# Reviewing a minibinder interface with a DRTGG domain

The site on this DRTGG domain-containing protein from Mesoaciditogaceae posed a mixed chemical problem. Its helices presented leucine, isoleucine, valine and alanine beside charged side chains and accessible backbone groups, so a 69-residue minibinder had to cover nonpolar surface while accommodating polar neighbours.

Target sequence: MLLSEITRIVEGKALWNFDDKDCDVCGATDMLSELLAVGRDGMLLISGMATSQLIKTADIVGVGGILIVRGKNIPEEMIELAKKYDIPLISTKLVMFTACGRLFCSGLSDINGTRFGY

Starting binder: SREELRRELKRLAREAFQRFAAREGDLSEDDEEEASRLMDKIFEIYDSDDDERVRRLMEELRRIIERLA

Folding the sequences together gives this model.
């Protein structure tokens, strides 16, 4: 699923001008140690953390994009770091449960390949 | 090759934390504290131009991988 479609589904906005690309797997966490251990290359990371540490950990994992939930104010430093690592960064006012639910029901899988309807 | 060094750091960081995660609930207090310190070092050193600091962090990560094999 293209990041542009993901953005529409979650009523979000892109925080910088990145190229559109596909993400088909989602992971949601606020724990950086968990992200580092179990995160998947190319996945969409869904998080409530608006910190530079999230961006650095996402770069180590090789995530395909980041969705920040709950309408968090996104520090300029965080946006600049996302640009530096070429990581798509999207925000939404939705809470994590709603964002995850909409994306899961739209056909995205979790990190284990589980999809809606199974 | 700083690119090679950074690639190896990423790999070691991931592997070390996979070993910590595999022992969730069974880690000693010393291991939990070490995991926290290593995470802080990764954030501090990740963008560093100091290749010696990066190599020292990589040695710490290799020791964790070996010990928690």
């Amino acid at each position: 699923m293209l990041l542009s479609e993901i953005t529409r589904i979650v009523e979000g906005k892109a925080l910088w001008n990145f190229d559109d690309k596909d993400c088909d797997v989602c992971g949601a966490t606020d724990m950086l140690s968990e992200l580092l251990a179990v995160g998947r290359d190319g996945m969409l990371l869904i998080s409530g953390m608006a910190t530079s540490q999230l961006i650095k950990t996402a770069d180590i994992v090789g995530v395909g994009g980041i969705l920040i939930v709950r309408g968090k104010n996104i520090p300029e430093e965080m946006i600049e770091l996302a640009k530096k690592y070429d990581i798509p960064l999207i925000s939404t006012k939705l809470v994590m449960f709603t964002a995850c639910g909409r994306l899961f029901c739209s056909g995205l899988s979790d990190i284990n390949g589980t999809r809606f309807g199974y | 090759s700083r690119e090679e060094l950074r690639r190896e750091l990423k790999r070691l960081a991931r592997e070390a934390f996979q070993r910590f995660a595999a022992r969730e609930g069974d880690l000693s207090e010393d291991d939990e504290e070490e995991a926290s310190r290593l995470m802080d070092k990764i954030f501090e050193i990740y963008d560093s131009d100091d290749d010696e600091r990066v190599r020292r962090l990589m040695e710490e990560l290799r020791r964790i991988i070996e010990r928690l094999a």

All structures and binding effects here were computed estimates and would need experiments to confirm them. Each variant was built on the baseline, the best design up to that point, and compared with it. Every replacement was in the binder.

## 1. Phe17Ala + Phe43Tyr

The predicted interaction with the target suffered in the Phe17Ala + Phe43Tyr variant. On binder helix 1, Phe17 had covered target Ser33 and Leu36; alanine met Leu36 and Ala37 instead. On helix 2, Tyr43 kept phenylalanine's contacts with target Leu32, Gln53 and Lys56 and added a hydrogen bond to Thr57. That bond perhaps could not repay the loss of a ring at position 17.

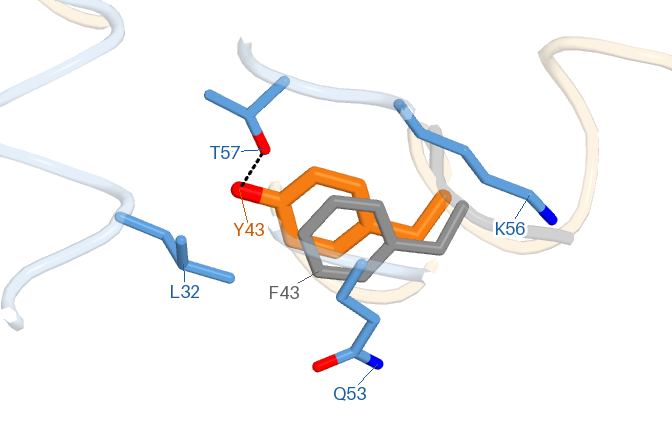
Phe43Tyr is shown near target Leu32, Gln53, Lys56 and Thr57, with the old side chain gray, the new one orange and target residues blue. Throughout, dashed lines are the polar contacts of just the one model drawn; the text follows the consensus of the predictions, so the two can differ.

## 2. Phe43Tyr + Asp47Val

Phe43Tyr + Asp47Val was predicted to bind much more weakly than the baseline. Asp47, in a binder loop, had formed a salt bridge with target Lys84 and a hydrogen bond with Tyr85, neither possible for valine. Tyr43 again bonded to target Thr57 but left Leu32, and binder Lys10 traded target Asp59 for Asp41. Losing the loop's polar anchor may have unsettled the wider interface.

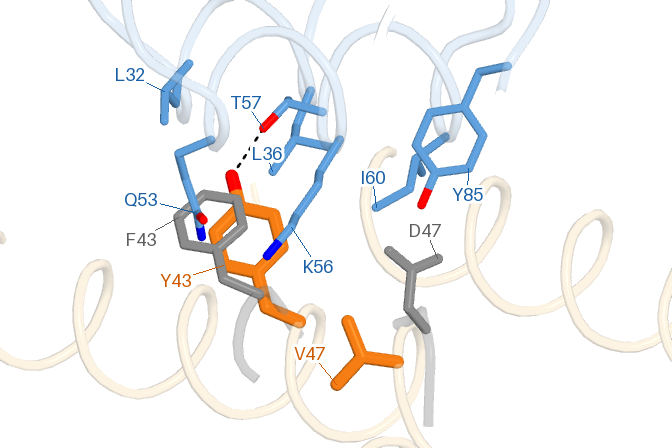
Phe43Tyr + Asp47Val is shown with target Leu32, Gln53, Lys56, Thr57 and Tyr85.

## 3. Ile42Trp + Tyr46Leu

Introduced into the baseline, Ile42Trp + Tyr46Leu produced a large predicted loss in binding. On helix 2, Ile42 had only grazed target Leu36 and Ile60, while Tyr46 had lain against Lys56, Asp59, Ile60 and Tyr85, hydrogen-bonding to Asp59. Leucine lacked both ring and hydroxyl, but without a reliable modelled complex the cause stayed uncertain.

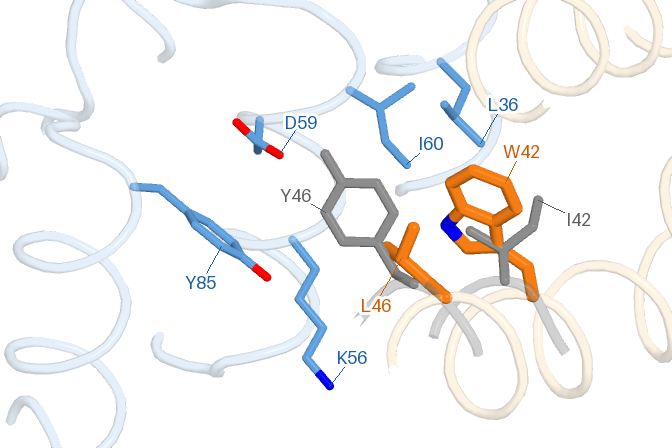
Ile42Trp + Tyr46Leu is shown with target Leu36, Lys56, Asp59, Ile60 and Tyr85.

## 4. Met39Ala + Phe43Asn

What Met39Ala + Phe43Asn produced was weaker predicted binding. Met39, on helix 2, had rested against target Ser33 and Leu36, whereas alanine hardly reached the surface. Asn43 retained the backbone hydrogen bond with target Lys56 and gained a bond to Thr57, but lost Leu32. Reduced nonpolar coverage was a plausible cause.

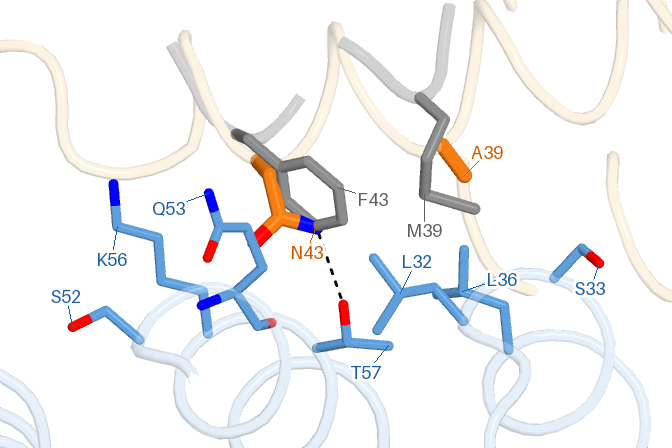
Met39Ala + Phe43Asn is shown with target Leu32, Ser33, Leu36, Gln53, Lys56 and Thr57.

## 5. Ala13Ile + Arg14Trp

In the Ala13Ile + Arg14Trp variant, predicted recognition of the target was poorer than in the baseline. On helix 1, Ile13 settled against target Leu36 and Ile60, where alanine had made little contact. Arg14 had hydrogen-bonded to the backbone of target Leu36 and Gly39 while lying along Ile60 and Val61. Tryptophan kept none of this, probably because a rigid ring could not copy arginine's reach and hydrogen-bonding tip.

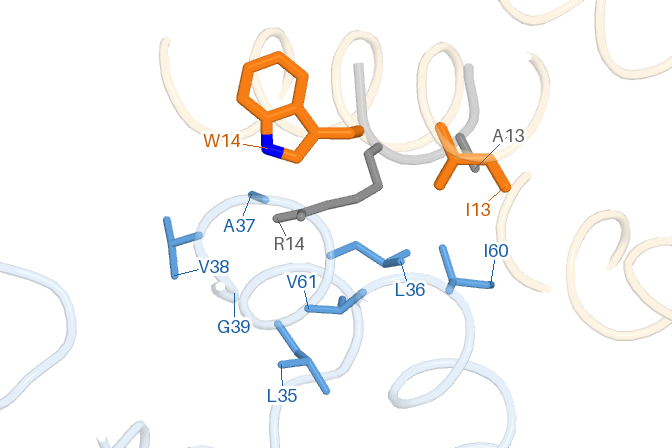
Ala13Ile + Arg14Trp is shown with target Leu36, Ala37, Gly39, Ile60 and Val61.

## 6. Lys10Arg + Phe17Glu

The modelled interaction suffered badly with Lys10Arg + Phe17Glu. Lys10, on helix 1, had paired with target Asp59 and leaned on Ile60. The binder shifted, and Arg10 took over the bonds to the target's Leu36 and Gly39 backbone from Arg14. Glu17 met only target Ala37, its charge presumably a poor match for the Leu36 surface that phenylalanine had covered.

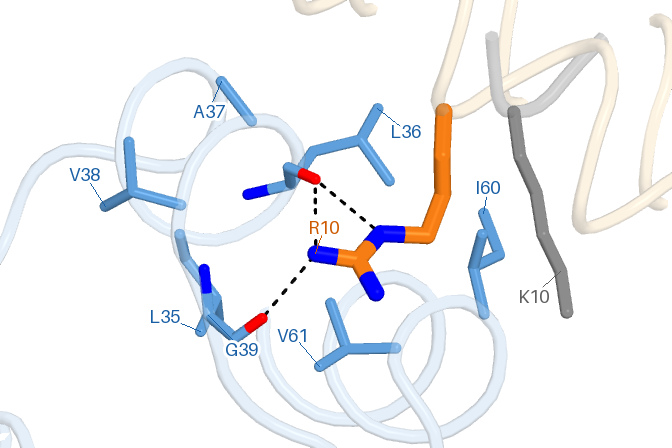
Lys10Arg is shown near target Leu36, Gly39, Ile60 and Val61, with the old binder laid onto the new pose.

## 7. Ile42Phe + Tyr46Trp

Ile42Phe + Tyr46Trp was computed to bind far more weakly than the baseline. Both replacements enlarged helix 2 side chains facing target Ile60, and the second removed the hydroxyl suited to Asp59. Crowding was conceivable, but no dependable pose emerged to show it.

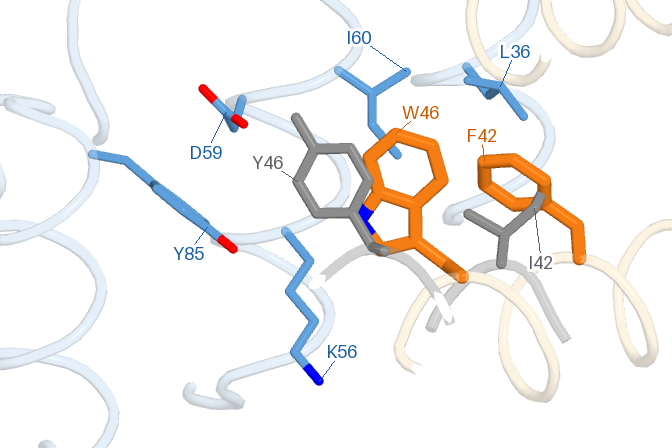
Ile42Phe + Tyr46Trp is shown with target Leu36, Lys56, Asp59, Ile60 and Tyr85.

## 8. Gln18Ile + Tyr46Phe

Gln18Ile + Tyr46Phe brought a steep fall in predicted binding. On helix 1, Ile18 still touched target Ala37 but lacked glutamine's hydrogen bond to its backbone. Phe46 kept only target Ile60, losing Lys56, Asp59 and Tyr85. The tyrosine hydroxyl may have held the ring in place, although the two replacements could not be separated.

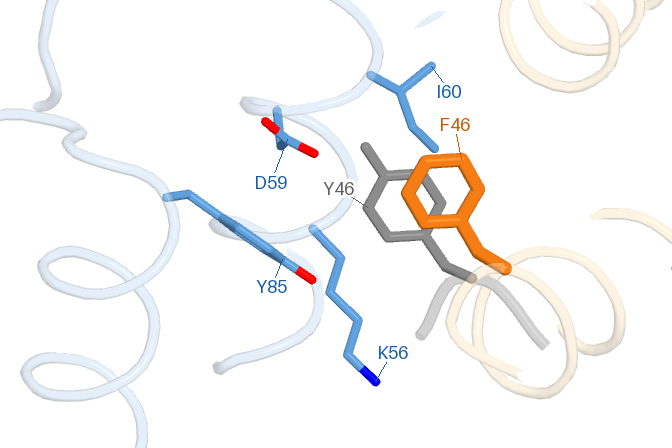
Tyr46Phe is shown with target Lys56, Asp59, Ile60 and Tyr85.

## 9. Gln18Phe + Asp47Thr

The result of Gln18Phe + Asp47Thr was much weaker predicted binding. Phenylalanine could not supply glutamine's hydrogen bond to target Ala37, and threonine had no charge to pair with target Lys84. These explanations rested on chemistry alone, since the binder could not be placed reliably.

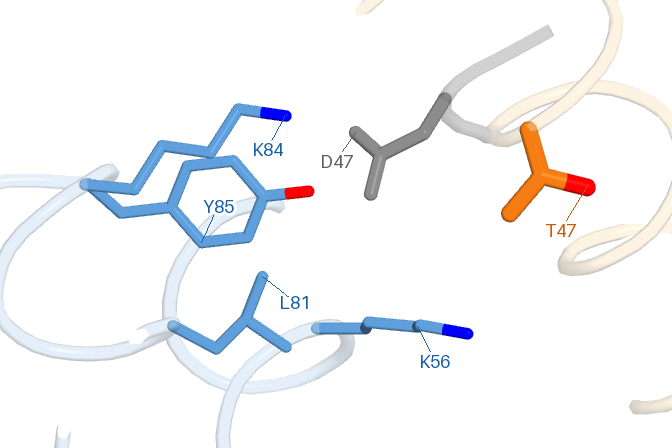
Asp47Thr is shown with target Lys56, Leu81, Lys84 and Tyr85.

## 10. Arg14Pro + Ile42Val

With Arg14Pro + Ile42Val, modelled recognition was far poorer than in the baseline. Pro14 retained contact with target Ile60 but gave up Val61 and the backbone hydrogen bonds, and proline may also have distorted helix 1. Val42, like isoleucine, remained at the fringe of the interface.

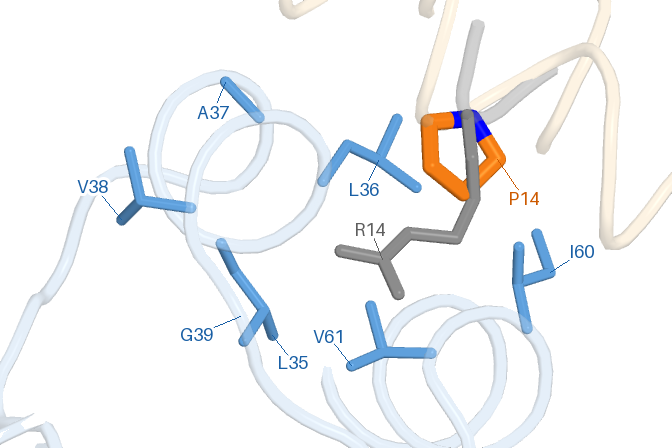
Arg14Pro is shown with target Leu36, Gly39, Ile60 and Val61.

## 11. Leu9Phe + Ala21Lys

The predicted interaction benefited from Leu9Phe + Ala21Lys, and this variant became the baseline. On helix 1, Ala21 had only brushed target Ala37, while lysine's long hydrocarbon stem lay against Ala37 and Val38. That added coverage was the likelier explanation. Position 9 made no persistent target contact before or after, though an indirect contribution remained possible.

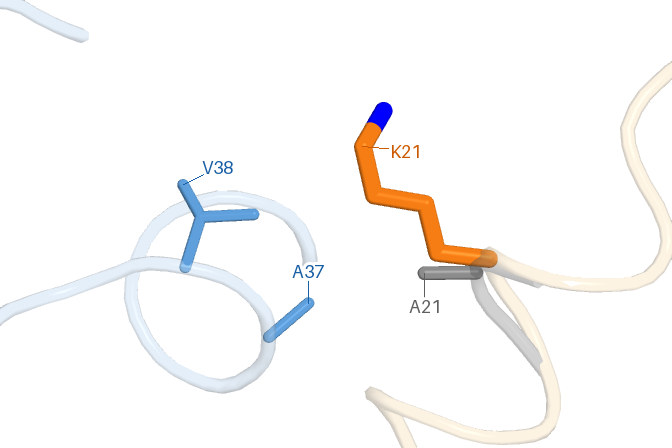
Ala21Lys is shown with target Ala37 and Val38.

## 12. Lys10Ile + Lys21Ala

Lys10Ile + Lys21Ala was expected to bind much more weakly than the new baseline. Ile10 stayed against target Ile60 but lost the Asp59 salt bridge, and restoring Ala21 gave up target Val38. Binder Arg6 paired with Asp59 instead, apparently without making up for the combined losses.

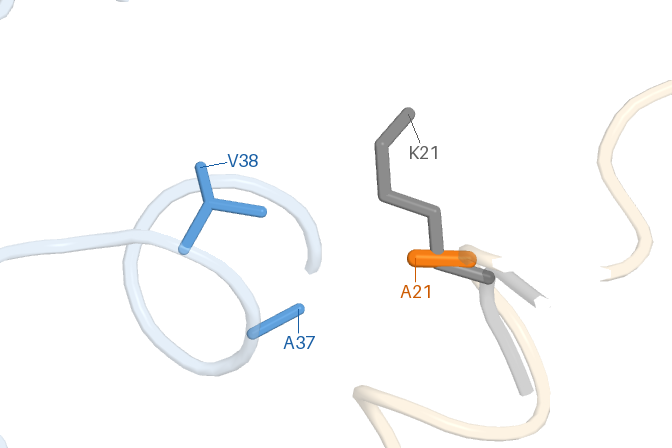
Lys21Ala is shown with target Ala37 and Val38.

## 13. Arg14Trp + Phe17Tyr

Introduced into the baseline, Arg14Trp + Phe17Tyr caused a large predicted loss. Tryptophan again removed the arginine that had bonded to the target backbone, while tyrosine added a hydroxyl to the ring covering target Ser33, Leu36 and Ala37. The modelled complex was too uncertain to reveal new contacts.

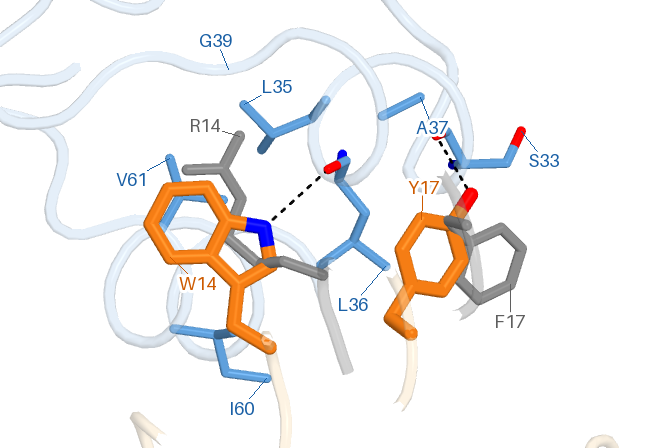
Arg14Trp + Phe17Tyr is shown with target Ser33, Leu36, Ala37, Gly39, Ile60 and Val61.

## 14. Lys10Met + Gln18Met

What Lys10Met + Gln18Met produced was far weaker computed binding. Met10 preserved contact with target Ile60, and Met18, like glutamine in this baseline, simply rested on target Ala37. The visible loss was the salt bridge to target Asp59, suggesting that a long side chain at position 10 was insufficient without charge.

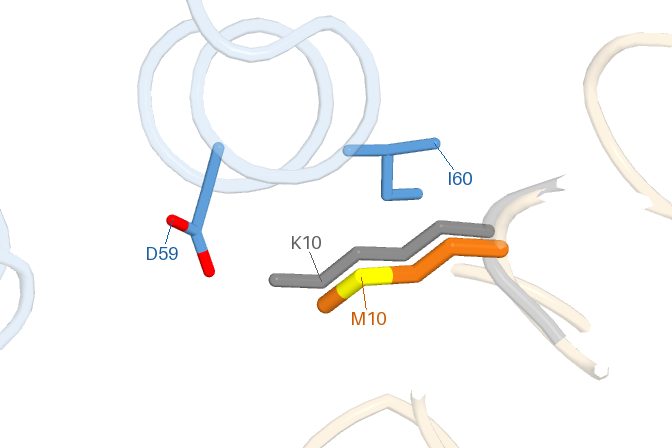
Lys10Met is shown with target Asp59 and Ile60.

## 15. Lys10Asn + Tyr46Gln

In the Lys10Asn + Tyr46Gln variant, predicted recognition was poorer than in the baseline. Both positions kept target Ile60 but lost Asp59. Gln46 also left target Tyr85, while gaining a hydrogen bond to the Lys56 backbone. That bond might have softened the loss, but the contacts did not fully explain why it was milder than with other replacements at these positions.

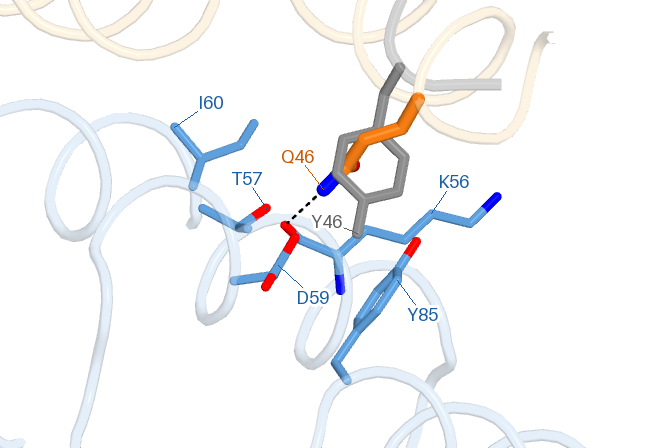
Tyr46Gln is shown with target Lys56, Thr57, Asp59, Ile60 and Tyr85.

## 16. Ala13Ile + Asp26Ser

The predicted interaction benefited from Ala13Ile + Asp26Ser, which became the baseline. Ala13 had made no lasting contact, whereas isoleucine's branched side chain reached target Leu36 and Ile60. Loop position 26 had no stable target contact in either form, so nonpolar filling was the probable, though not isolated, cause. Ile13 had made the same contacts in variant 5, where Arg14Trp may have masked a benefit.

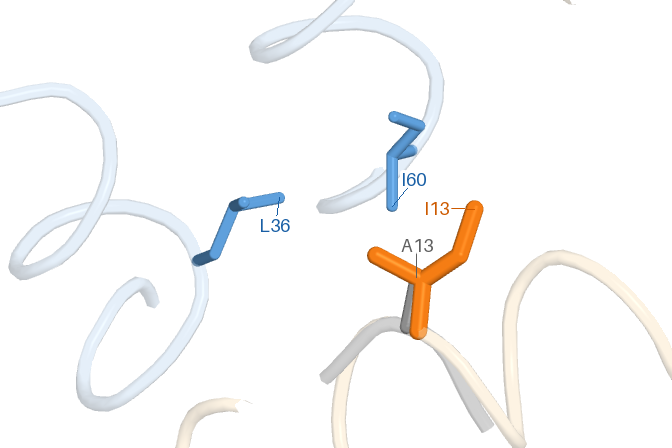
Ala13Ile is shown with target Leu36 and Ile60.

## The resulting design

Variant 16 was the best overall, carrying Leu9Phe + Ala13Ile + Ala21Lys + Asp26Ser. It was predicted to bind far better than the starting design, with a confidently modelled interface in which binder Lys21 also formed a salt bridge with target Glu34.

Final binder: SREELRREFKRLIREAFQRFKAREGSLSEDDEEEASRLMDKIFEIYDSDDDERVRRLMEELRRIIERLA

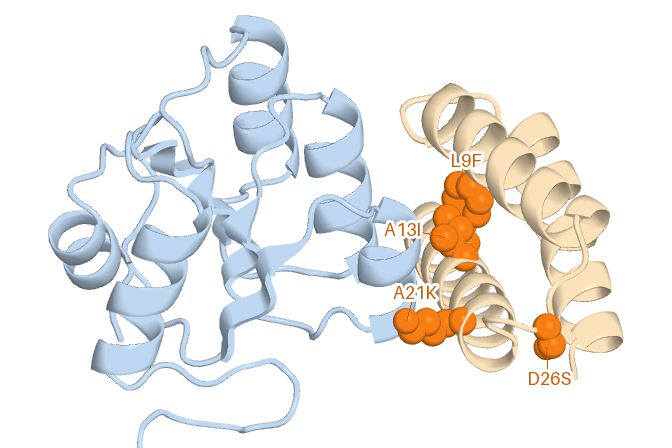
The whole final complex is shown with the target pale blue, the binder pale orange and side chains that differ from the start as orange spheres.

## What this target wanted from a binder

The predictions favored nonpolar coverage of target Leu32, Leu36, Ala37 and Ile60, supplied by binder Ile13, Phe17, Met39 and Phe43. Around that core, they favored binder Lys10 and Tyr46 at target Asp59, Arg14 at the Leu36 and Gly39 backbone, and Asp47 at Lys84 and Tyr85. Binder Gln18 and Lys21 covered the edge at target Ala37, with the lysine extending to Val38 and Glu34.

Predicted gains came when small, underused alanines were enlarged and the polar anchors stayed intact. Variants that replaced those anchors, shrank or polarized the core, or put aromatic bulk at position 42 all fared worse, even when they gained a hydrogen bond to target Thr57. Because replacements always came in pairs, each single-position preference remained an inference.